Biochemist: The target is a DUF1857-domain-containing protein from Clavicipitaceae.

Target sequence: MPTINVAATVPINPPNTTPLTHGQVWAGLRRKIRTPRDFVPVIKNCDIISDENGLVSRRVVFEGGKTVMETCREYAPNRIHFTVDDGSEVQNVISLGQDGNLYLTYSFSWKLEGVVDGGETFQEEEAKNQNMAIAAVTKSIEAIREMVADGRIQ

Starting binder sequence: MTVKEMAKALGIESEKDLEDAIFSADFLFGRVLPLSDEEALAMYGYVKKYDFNYEEYEKMSKEERKEVVKKALEDVKK

Modelled complex:
Amino acid sequence: MPTINVAATVPINPPNTTPLTHGQVWAGLRRKIRTPRDFVPVIKNCDIISDENGLVSRRVVFEGGKTVMETCREYAPNRIHFTVDDGSEVQNVISLGQDGNLYLTYSFSWKLEGVVDGGETFQEEEAKNQNMAIAAVTKSIEAIREMVADGRIQ
Amino acid sequence: MTVKEMAKALGIESEKDLEDAIFSADFLFGRVLPLSDEEALAMYGYVKKYDFNYEEYEKMSKEERKEVVKKALEDVKK
């Protein structure tokens, strides 16, 4: 089964925005683990099976009945590693750039069915997933800003 | 039908909610069939409105999935 690997980085604090702190972004990522519906609207339900010592097991149910089991390992204060039951993997990383600014990176390894490695369809899927990766990071930062503004994140 | 007209038909009023709907539908459906923004938004509405069976959708051929997407596009137009 071919794997698509994409990653996207977005500045956490672009010019003319109210700065988010490292801790606020980390709190937001921890919220995304436990309440992913706030970040991904097609998620119907998320049940936390266990949440101990920085290791979270969850069952995510999407609209239409797709159910996904995930393990989320927190490497506080800056990285989360998701392992999906289909063999896919995701990382969320808060990093400090050489310019002194904070950046958020999402890295994805998606398992795809019926896609031939190196073919035209593979390249189309890769480009689509790259755009989705950028959107995922961007929308997470926007959600976290909203949650800070309305007091859900201190 | 434009993305904005579909958004109105689906009761999606903010740009943020529109972008979120498209993103999440791409996340759910786009891995097994590439979708345009219009198609993704149509599927977002369709999966929320009906008793959709994703397991059946995932097992379909690409041609069969395209027919489901076409059905979703027609449904949003009424």
């Amino acid at each position: 089964m071919p794997t698509i690997n994409v990653a996207a980085t977005v500045p956490i604090n672009p010019p003319n925005t109210t700065p988010l702190t490292h801790g606020q972004v980390w709190a937001g990522l921890r919220r995304k683990i436990r309440t992913p519906r706030d970040f991904v609207p097609v998620i119907k339900n998320c049940d936390i099976i266990s949440d101990e010592n920085g290791l979270v097991s969850r069952r995510v149910v999407f609209e239409g009945g797709k159910t996904v089991m995930e393990t989320c390992r927190e490497y506080a204060p800056n990285r989360i590693h998701f392992t999906v039951d289909d063999g896919s993997e995701v990382q969320n990383v808060i990093s400090l750039g050489q310019d002194g600014n904070l950046y958020l990176t999402y890295s994805f390894s998606w398992k795809l069915e019926g896609v031939v490695d190196g073919g035209e369809t593979f390249q189309e899927e890769e480009a689509k997933n790259q755009n989705m990766a950028i959107a995922a990071v961007t929308k997470s930062i926007e959600a976290i800003r909203e949650m800070v503004a309305d007091g859900r994140i201190q | 039908m434009t993305v904005k007209e579909m958004a109105k038909a689906l009761g999606i009023e903010s740009e943020k909610d529109l972008e979120d709907a498209i993103f999440s539908a791409d996340f759910l459906f786009g891995r097994v069939l590439p979708l345009s923004d219009e198609e993704a938004l149509a599927m977002y509405g369709y999966v929320k409105k009906y008793d959709f069976n994703y397991e059946e959708y995932e097992k379909m051929s690409k041609e069969e999935r395209k027919e489901v997407v076409k059905k979703a596009l027609e449904d949003v137009k009424k």

Structural biologist: Every structure here is computed, so each effect on binding is a prediction rather than a measurement.

Biochemist: The first candidate has lysine in place of the binder's Phe23, Leu28 and Arg31, and glutamine in place of Asn53. True or false: it binds less tightly than its parent, the starting design.

Structural biologist: True, far less tightly by prediction, with no reliable bound structure. In the parent, Phe23 lies against target Ala135, Ala136 and Lys139, Leu28 against target Val42, Phe62 and Lys66, and Arg31 against target Trp110 and Leu112. Lysine's charge probably suits these largely nonpolar surfaces poorly.

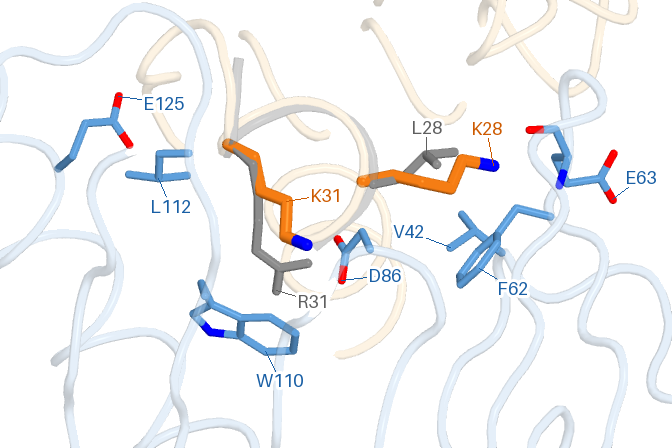
Lysine in place of Leu28 and Arg31, overlaid on the parent's pose near target Val42, Phe62 and Trp110, with old side chains gray, new ones orange and target residues blue. These views use one predicted model apiece and draw its polar contacts as dashes; the text counts only contacts that most of the models share.

Biochemist: Do asparagine in place of Asp26 and histidine in place of Gly30 reduce affinity?

Structural biologist: No, they raise predicted affinity, and this becomes the parent. Asn26 gives up a salt bridge to target Lys128. But where glycine only grazed target Glu125, His30 rests on target Trp110 and Met132 and hydrogen-bonds to Asn129. A polar ring plausibly suits that mixed surface, though neither change appears alone.

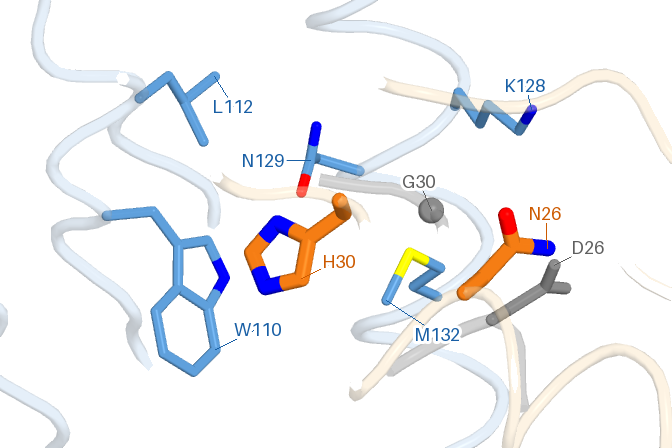
Histidine in place of Gly30 and asparagine in place of Asp26, near target Trp110, Lys128, Asn129 and Met132.

Biochemist: Would arginine in place of His30, leucine in place of Met43, lysine in place of Phe52 and phenylalanine in place of Tyr54 hurt binding?

Structural biologist: Yes, they're predicted to hurt. Arg30 keeps target Trp110 but loses Met132 and the Asn129 hydrogen bond, a likely cost. Positions 43 and 52 contribute little contact either way, and Phe54 preserves the backbone hydrogen bond to target Gly64.

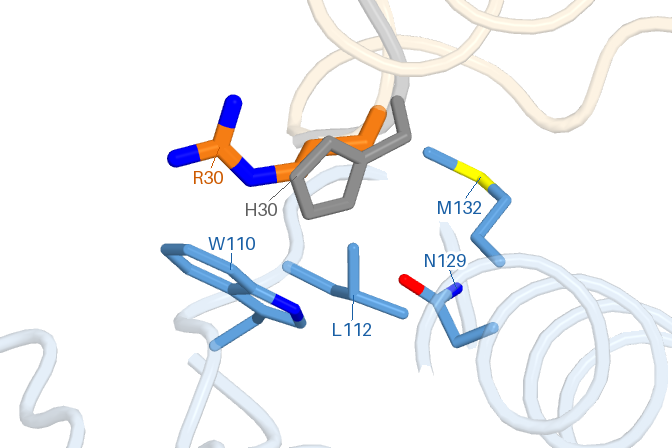
Arginine in place of His30, near target Trp110, Asn129 and Met132.

Biochemist: Would aspartate in place of Ser24 and phenylalanine in place of Leu35 be preferred over the parent?

Structural biologist: No, the parent is expected to bind better. Position 24 still touches target Val42, and position 35 keeps its backbone hydrogen bond to target Lys128. A carboxylate beside valine may be unfavorable, and His30 also loses its bond to target Asn129.

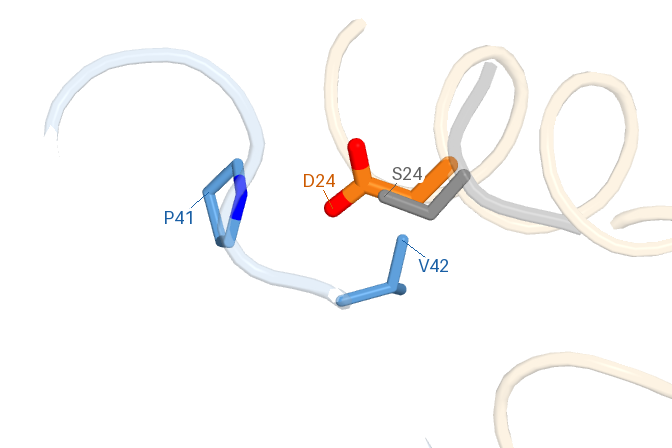
Aspartate in place of Ser24, near target Pro41 and Val42.

Biochemist: With glycine in place of Ser24, methionine in place of Val47 and isoleucine in place of Lys62, does it bind more tightly?

Structural biologist: No, about as tightly in the prediction, so the parent stays. Gly24 nearly loses target Val42, while Met47 reaches beyond target Glu63 to Gly64 and Ile62 settles against target Gly114. Gains and losses may cancel.

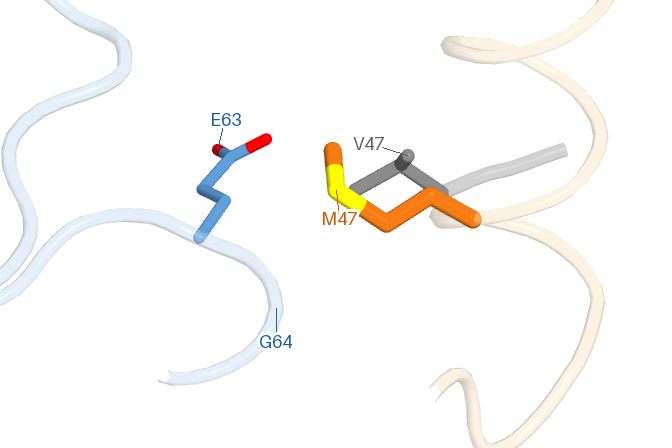
Methionine in place of Val47, near target Glu63 and Gly64.

Biochemist: Now tyrosine in place of Phe27, leucine in place of Val32 and arginine in place of Lys62. True or false: this binds less tightly.

Structural biologist: False; it's predicted to bind more tightly and becomes the parent. Tyr27 keeps target Val40 and Phe62 and adds Met132, while Leu32 now leans on target Glu113. Where lysine only brushed a target loop, Arg62 hydrogen-bonds to the backbone of Glu113 and Gly114 and forms a salt bridge with target Glu125. Arginine's guanidinium group can serve several partners at once, though any of these changes may contribute.

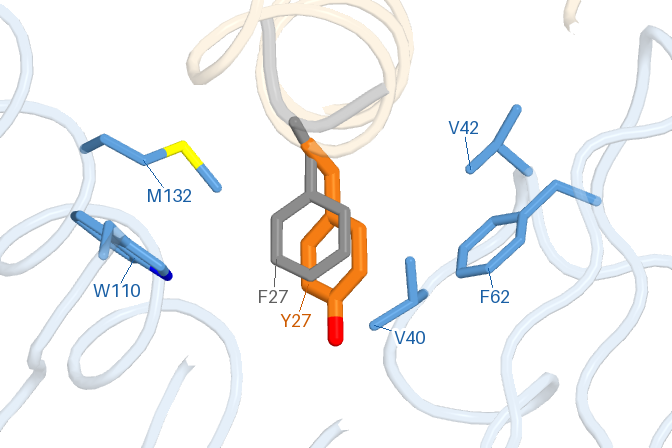
Tyrosine in place of Phe27, near target Val40, Phe62 and Met132.

Biochemist: Do lysine in place of Glu58 and valine in place of Leu73 reduce affinity?

Structural biologist: Yes, predicted affinity falls, even though Lys58 turns a like-charge pairing with target Glu113 into a salt bridge. However, the binder's Arg31 loses its packing on target Asp86 and its bond to the Lys111 backbone. Position 73 has no steady target contact, so any effect there is presumably within the binder.

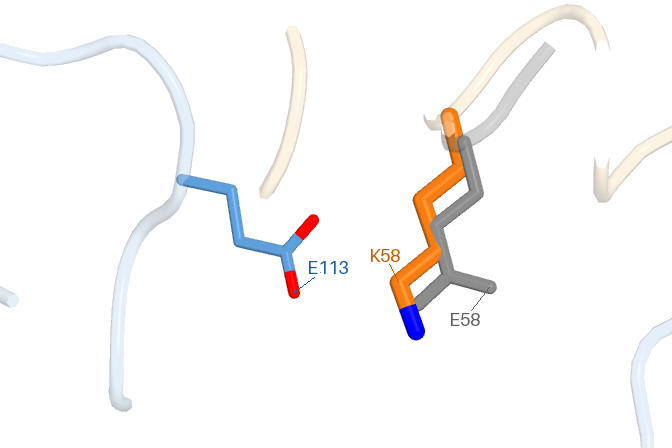
Lysine in place of Glu58, near target Glu113.

Biochemist: Would leucine in place of Lys16, lysine in place of Tyr27, tryptophan in place of Leu32 and aspartate in place of Val47 hurt?

Structural biologist: Yes, badly by prediction; no dependable complex emerges. Lys27 would bring charge to where the ring met target Val40, Phe62 and Met132, and Asp47 would face the negative target Glu63. Either could contribute.

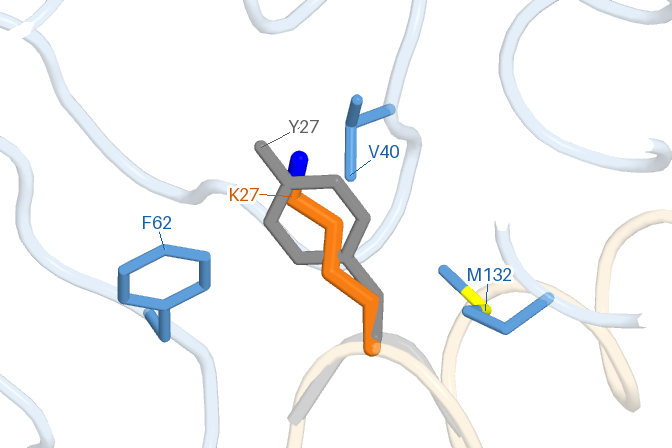
Lysine in place of Tyr27, overlaid on the parent's pose near target Val40, Phe62 and Met132.

Biochemist: Would tyrosine in place of His30 and arginine in place of Ser36 be preferred?

Structural biologist: No, the parent is predicted to bind far better. Tyr30 still bonds to target Asn129 and adds a bond to the Glu125 backbone, but leaves Trp110. The binder's Phe23 and Tyr27 both lose target Met132, so the larger ring may disturb its neighbors' fit. Position 36 only skims target Lys128 either way.

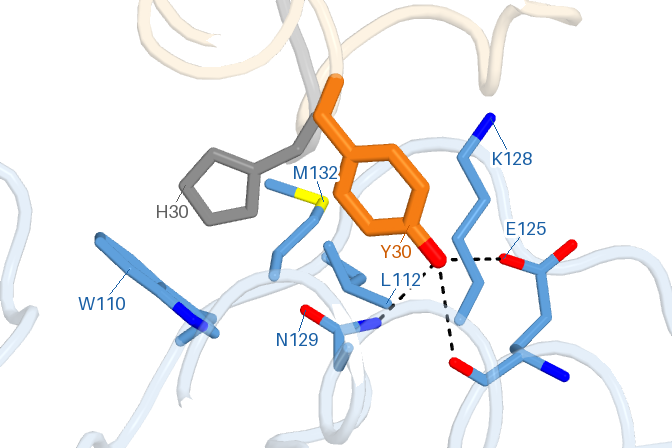
Tyrosine in place of His30, near target Trp110, Glu125, Asn129 and Met132.

Biochemist: With aspartate in place of Glu19, leucine in place of Phe23, phenylalanine in place of Leu28 and asparagine in place of Asp37, does it bind more tightly?

Structural biologist: No, predicted binding is far weaker, and the pose is uncertain. The parent's Phe23 spans target Val40, Met132, Ala135, Ala136 and Lys139, and its Leu28 meets target Phe62 and Lys66. Both positions stay nonpolar, which suggests shape matters too. Glu19 and Asp37 had little or no contact to lose.

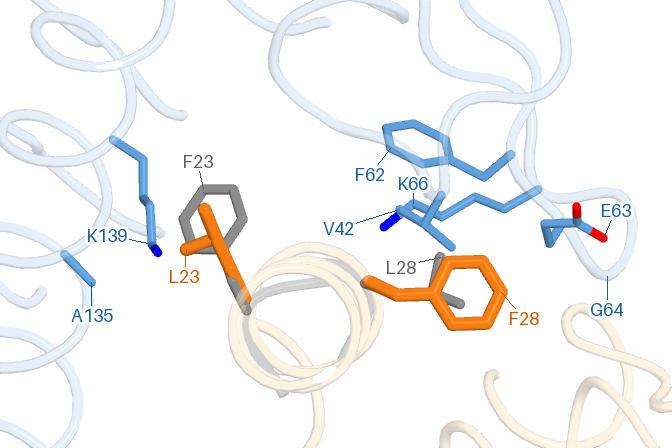
Leucine in place of Phe23 and phenylalanine in place of Leu28, near target Phe62, Lys66, Ala135 and Lys139.

Biochemist: Take tyrosine in place of Phe23, phenylalanine in place of Tyr27, and tryptophan in place of both Arg31 and Arg62. True or false: this binds less tightly.

Structural biologist: True, by a wide predicted margin. Trp31 forfeits salt bridges to target Asp86 and Glu113, and Trp62 forfeits the one to target Glu125 along with its hydrogen bonds. Neutral rings probably cannot satisfy this acidic region. Positions 23 and 27 also both lose target Val40 and Met132.

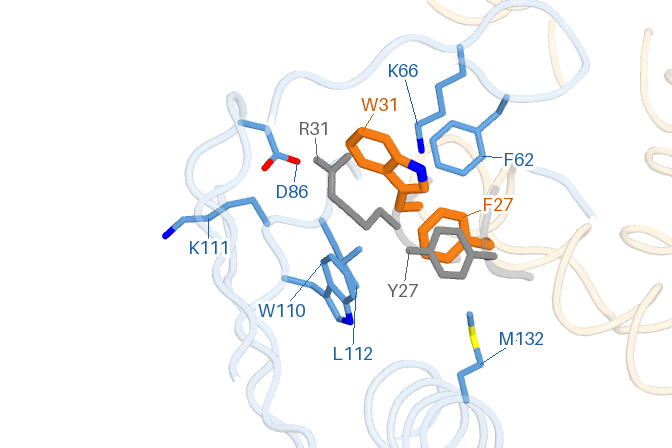
Tryptophan in place of Arg31 and phenylalanine in place of Tyr27, near target Phe62, Asp86, Trp110 and Met132.

Biochemist: Do asparagine in place of Leu28, threonine in place of Ser36 and glutamine in place of Arg62 reduce affinity?

Structural biologist: Yes, sharply in the prediction, which finds no convincing pose. Asn28 offers a polar amide where leucine met target Phe62, and Gln62 has no charge to pair with target Glu125. Both are likelier causes than the peripheral position 36.

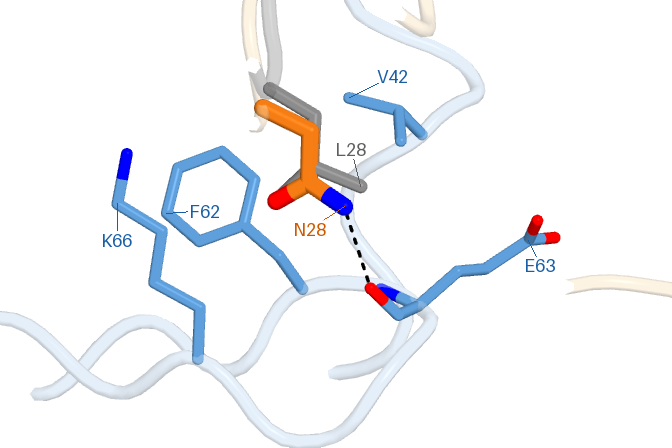
Asparagine in place of Leu28, near target Val42, Phe62 and Lys66.

Biochemist: Would leucine in place of Val3, isoleucine in place of Val47, glycine in place of Tyr50 and aspartate in place of Asn53 hurt?

Structural biologist: No, they should actually help, by prediction, and this becomes the parent. The contacts explain little. Ile47 rests on target Glu63 as valine did, position 53 still only grazes target Gly64, and positions 3 and 50 make no steady contact. Leu28 does regain target Val42, perhaps through a small shift in seating.

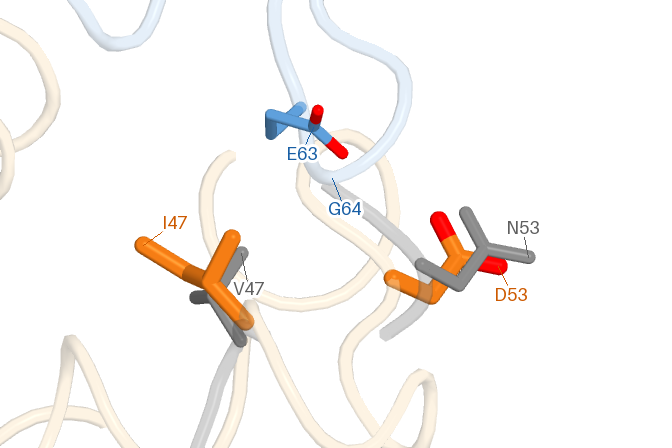
Isoleucine in place of Val47 and aspartate in place of Asn53, near target Glu63 and Gly64.

Biochemist: Would phenylalanine in place of Lys16 and isoleucine in place of Leu28 be preferred?

Structural biologist: No, the parent binds better in the prediction. Phe16 removes a like-charge pairing with target Lys139 but finds little to touch. Ile28 keeps target Val42 and Phe62, while trading packing on Lys66 for a backbone hydrogen bond. Phe23 loses target Val40 and Tyr27 loses Met132, so isoleucine's different branching may unsettle the helix's fit.

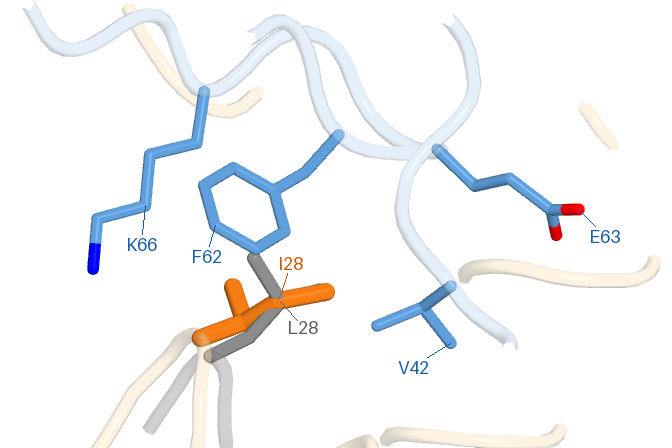
Isoleucine in place of Leu28, near target Val42, Phe62 and Lys66.

Biochemist: With tyrosine in place of Phe23 and histidine in place of Pro34, does it bind more tightly?

Structural biologist: No, far less tightly as modeled. Tyr23 stays on the target helix around Ala135 but loses Val40 and Pro41, perhaps because its hydroxyl fits poorly there. His34 keeps target Lys128, loses Glu125 and lacks proline's rigidity, so either change could be responsible.

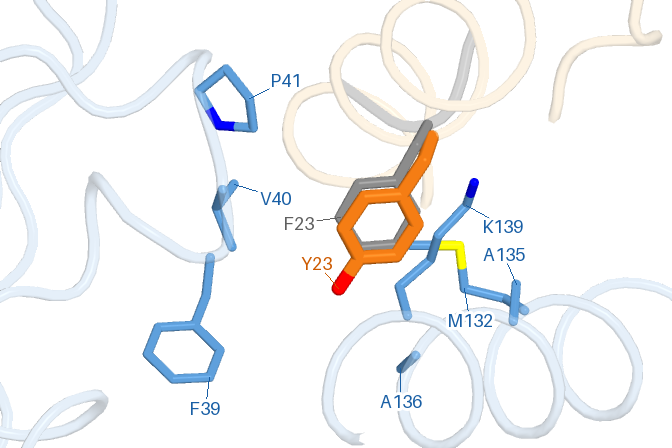
Tyrosine in place of Phe23, near target Val40, Pro41, Met132 and Ala135.

Biochemist: Consider valine in place of Leu28, tryptophan in place of Leu32 and tyrosine in place of Phe52. True or false: this binds less tightly.

Structural biologist: True, predicted binding drops steeply, without a trustworthy pose. Valine may be too short to span target Val42, Phe62 and Lys66 as leucine does, and tryptophan may crowd target Glu113. Phe52 was only at the edge of the interface.

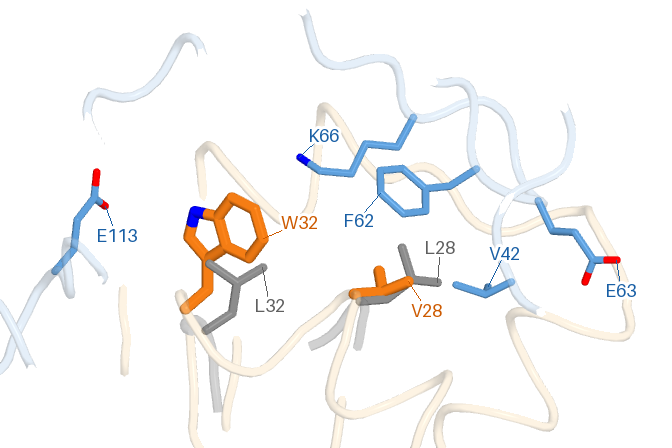
Valine in place of Leu28 and tryptophan in place of Leu32, near target Val42, Phe62 and Glu113.

Biochemist: Do phenylalanine in place of Tyr27, glycine in place of His30, valine in place of Ile47 and lysine in place of Arg62 reduce affinity?

Structural biologist: Yes, the predicted loss is large. All revert to starting residues. Phe27 loses target Met132, Gly30 gives up target Trp110, Met132 and Asn129, and Val47 keeps target Glu63. Lys62, though still positive, makes neither the loop hydrogen bonds nor the salt bridge to target Glu125, suggesting charge alone is insufficient.

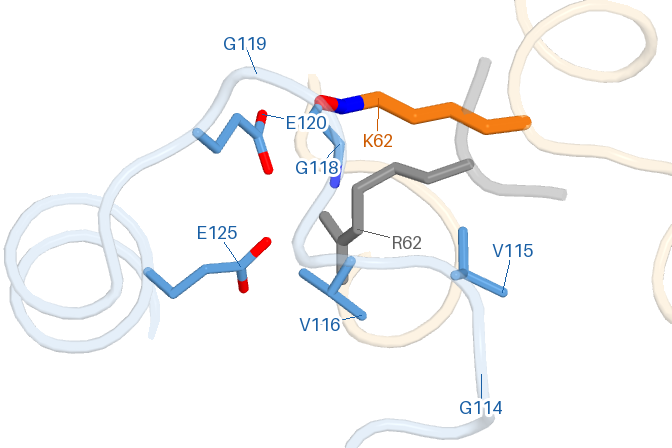
Lysine in place of Arg62, near target Gly114, Val115, Gly119 and Glu125.

Biochemist: Would glutamine in place of Leu28 and alanine in place of Gly45 hurt?

Structural biologist: Yes, they're predicted to hurt greatly. Gln28 stays by target Lys66 but leaves Val42 and Phe62, while Phe23 and Tyr27 lose target Met132. Lost nonpolar packing is the likelier cause, although Ala45, with no steady target contact, could affect the binder's fold.

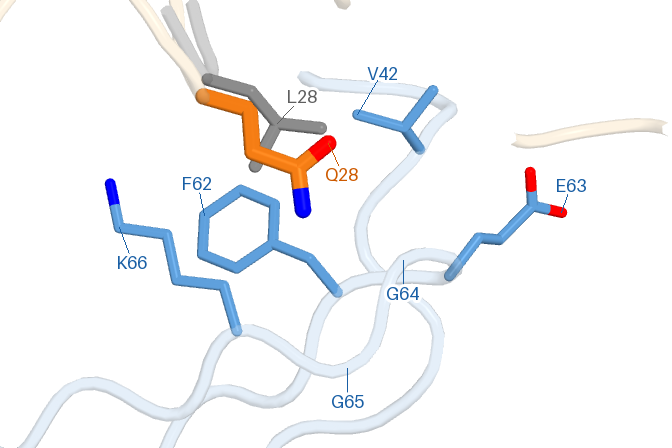
Glutamine in place of Leu28, near target Val42, Phe62 and Lys66.

Biochemist: Would tyrosine in place of Phe23, phenylalanine in place of Leu28, and methionine in place of both Arg31 and Arg65 be preferred?

Structural biologist: No, the prediction strongly favors the parent. Phe28 keeps leucine's partners, but Tyr23 loses target Val40, Pro41 and Met132. Met31 lies on target Trp110 and Leu112 without the salt bridges to Asp86 and Glu113, so nonpolar contact alone seems inadequate there. Arg65 had only brushed target Glu113.

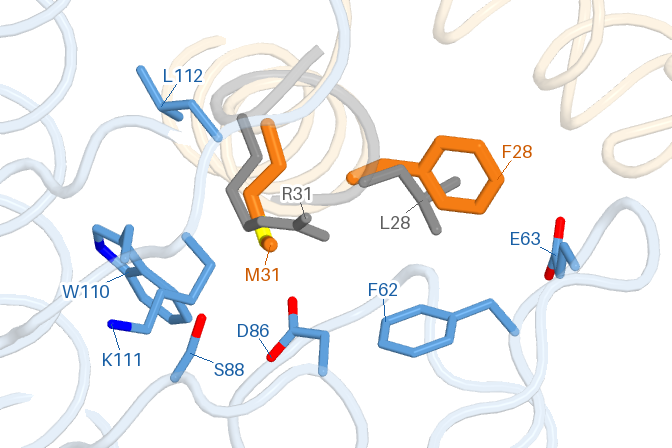
Methionine in place of Arg31 and phenylalanine in place of Leu28, near target Phe62, Asp86 and Trp110.

Biochemist: Which design is best overall?

Structural biologist: The current parent, which has a confidently modeled interface and is predicted to bind far better than the start. It carries forward Leu3, Asn26, Tyr27, His30, Leu32, Ile47, Gly50, Asp53 and Arg62.

Its sequence is: MTLKEMAKALGIESEKDLEDAIFSANYLFHRLLPLSDEEALAMYGYIKKGDFDYEEYEKMSREERKEVVKKALEDVKK

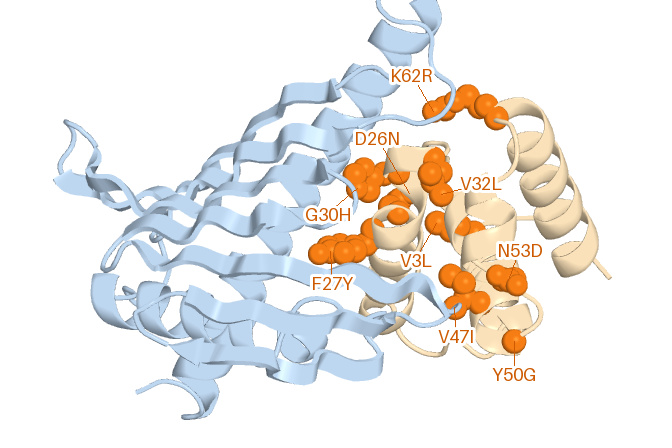
The final complex, with the target pale blue, the binder pale orange and side chains that differ from the start as orange spheres.

Biochemist: What does this target want from a binder?

Structural biologist: The predictions favor a closely fitted nonpolar face on the binder's second helix: phenylalanine at 23 between target Val40 and Ala135, tyrosine at 27 reaching target Phe62 and Met132, and leucine at 28 against target Val42 and Phe62. Histidine at 30 combines packing on target Trp110 with a hydrogen bond to Asn129.

Beside that face, they favor arginines at 31 and 62, pairing with target Asp86, Glu113 and Glu125 and bonding to the nearby backbone. At the edges, Asp20 pairs with target Lys139, Ile47 rests on target Glu63, and Tyr54 bonds to the backbone of target Gly64.

Since the changes come in groups, individual credit remains an inference. Still, the predictions argue against adding charge to the nonpolar face, replacing Phe23 or Leu28 even with similar residues, enlarging positions 30 or 32, and giving up either arginine.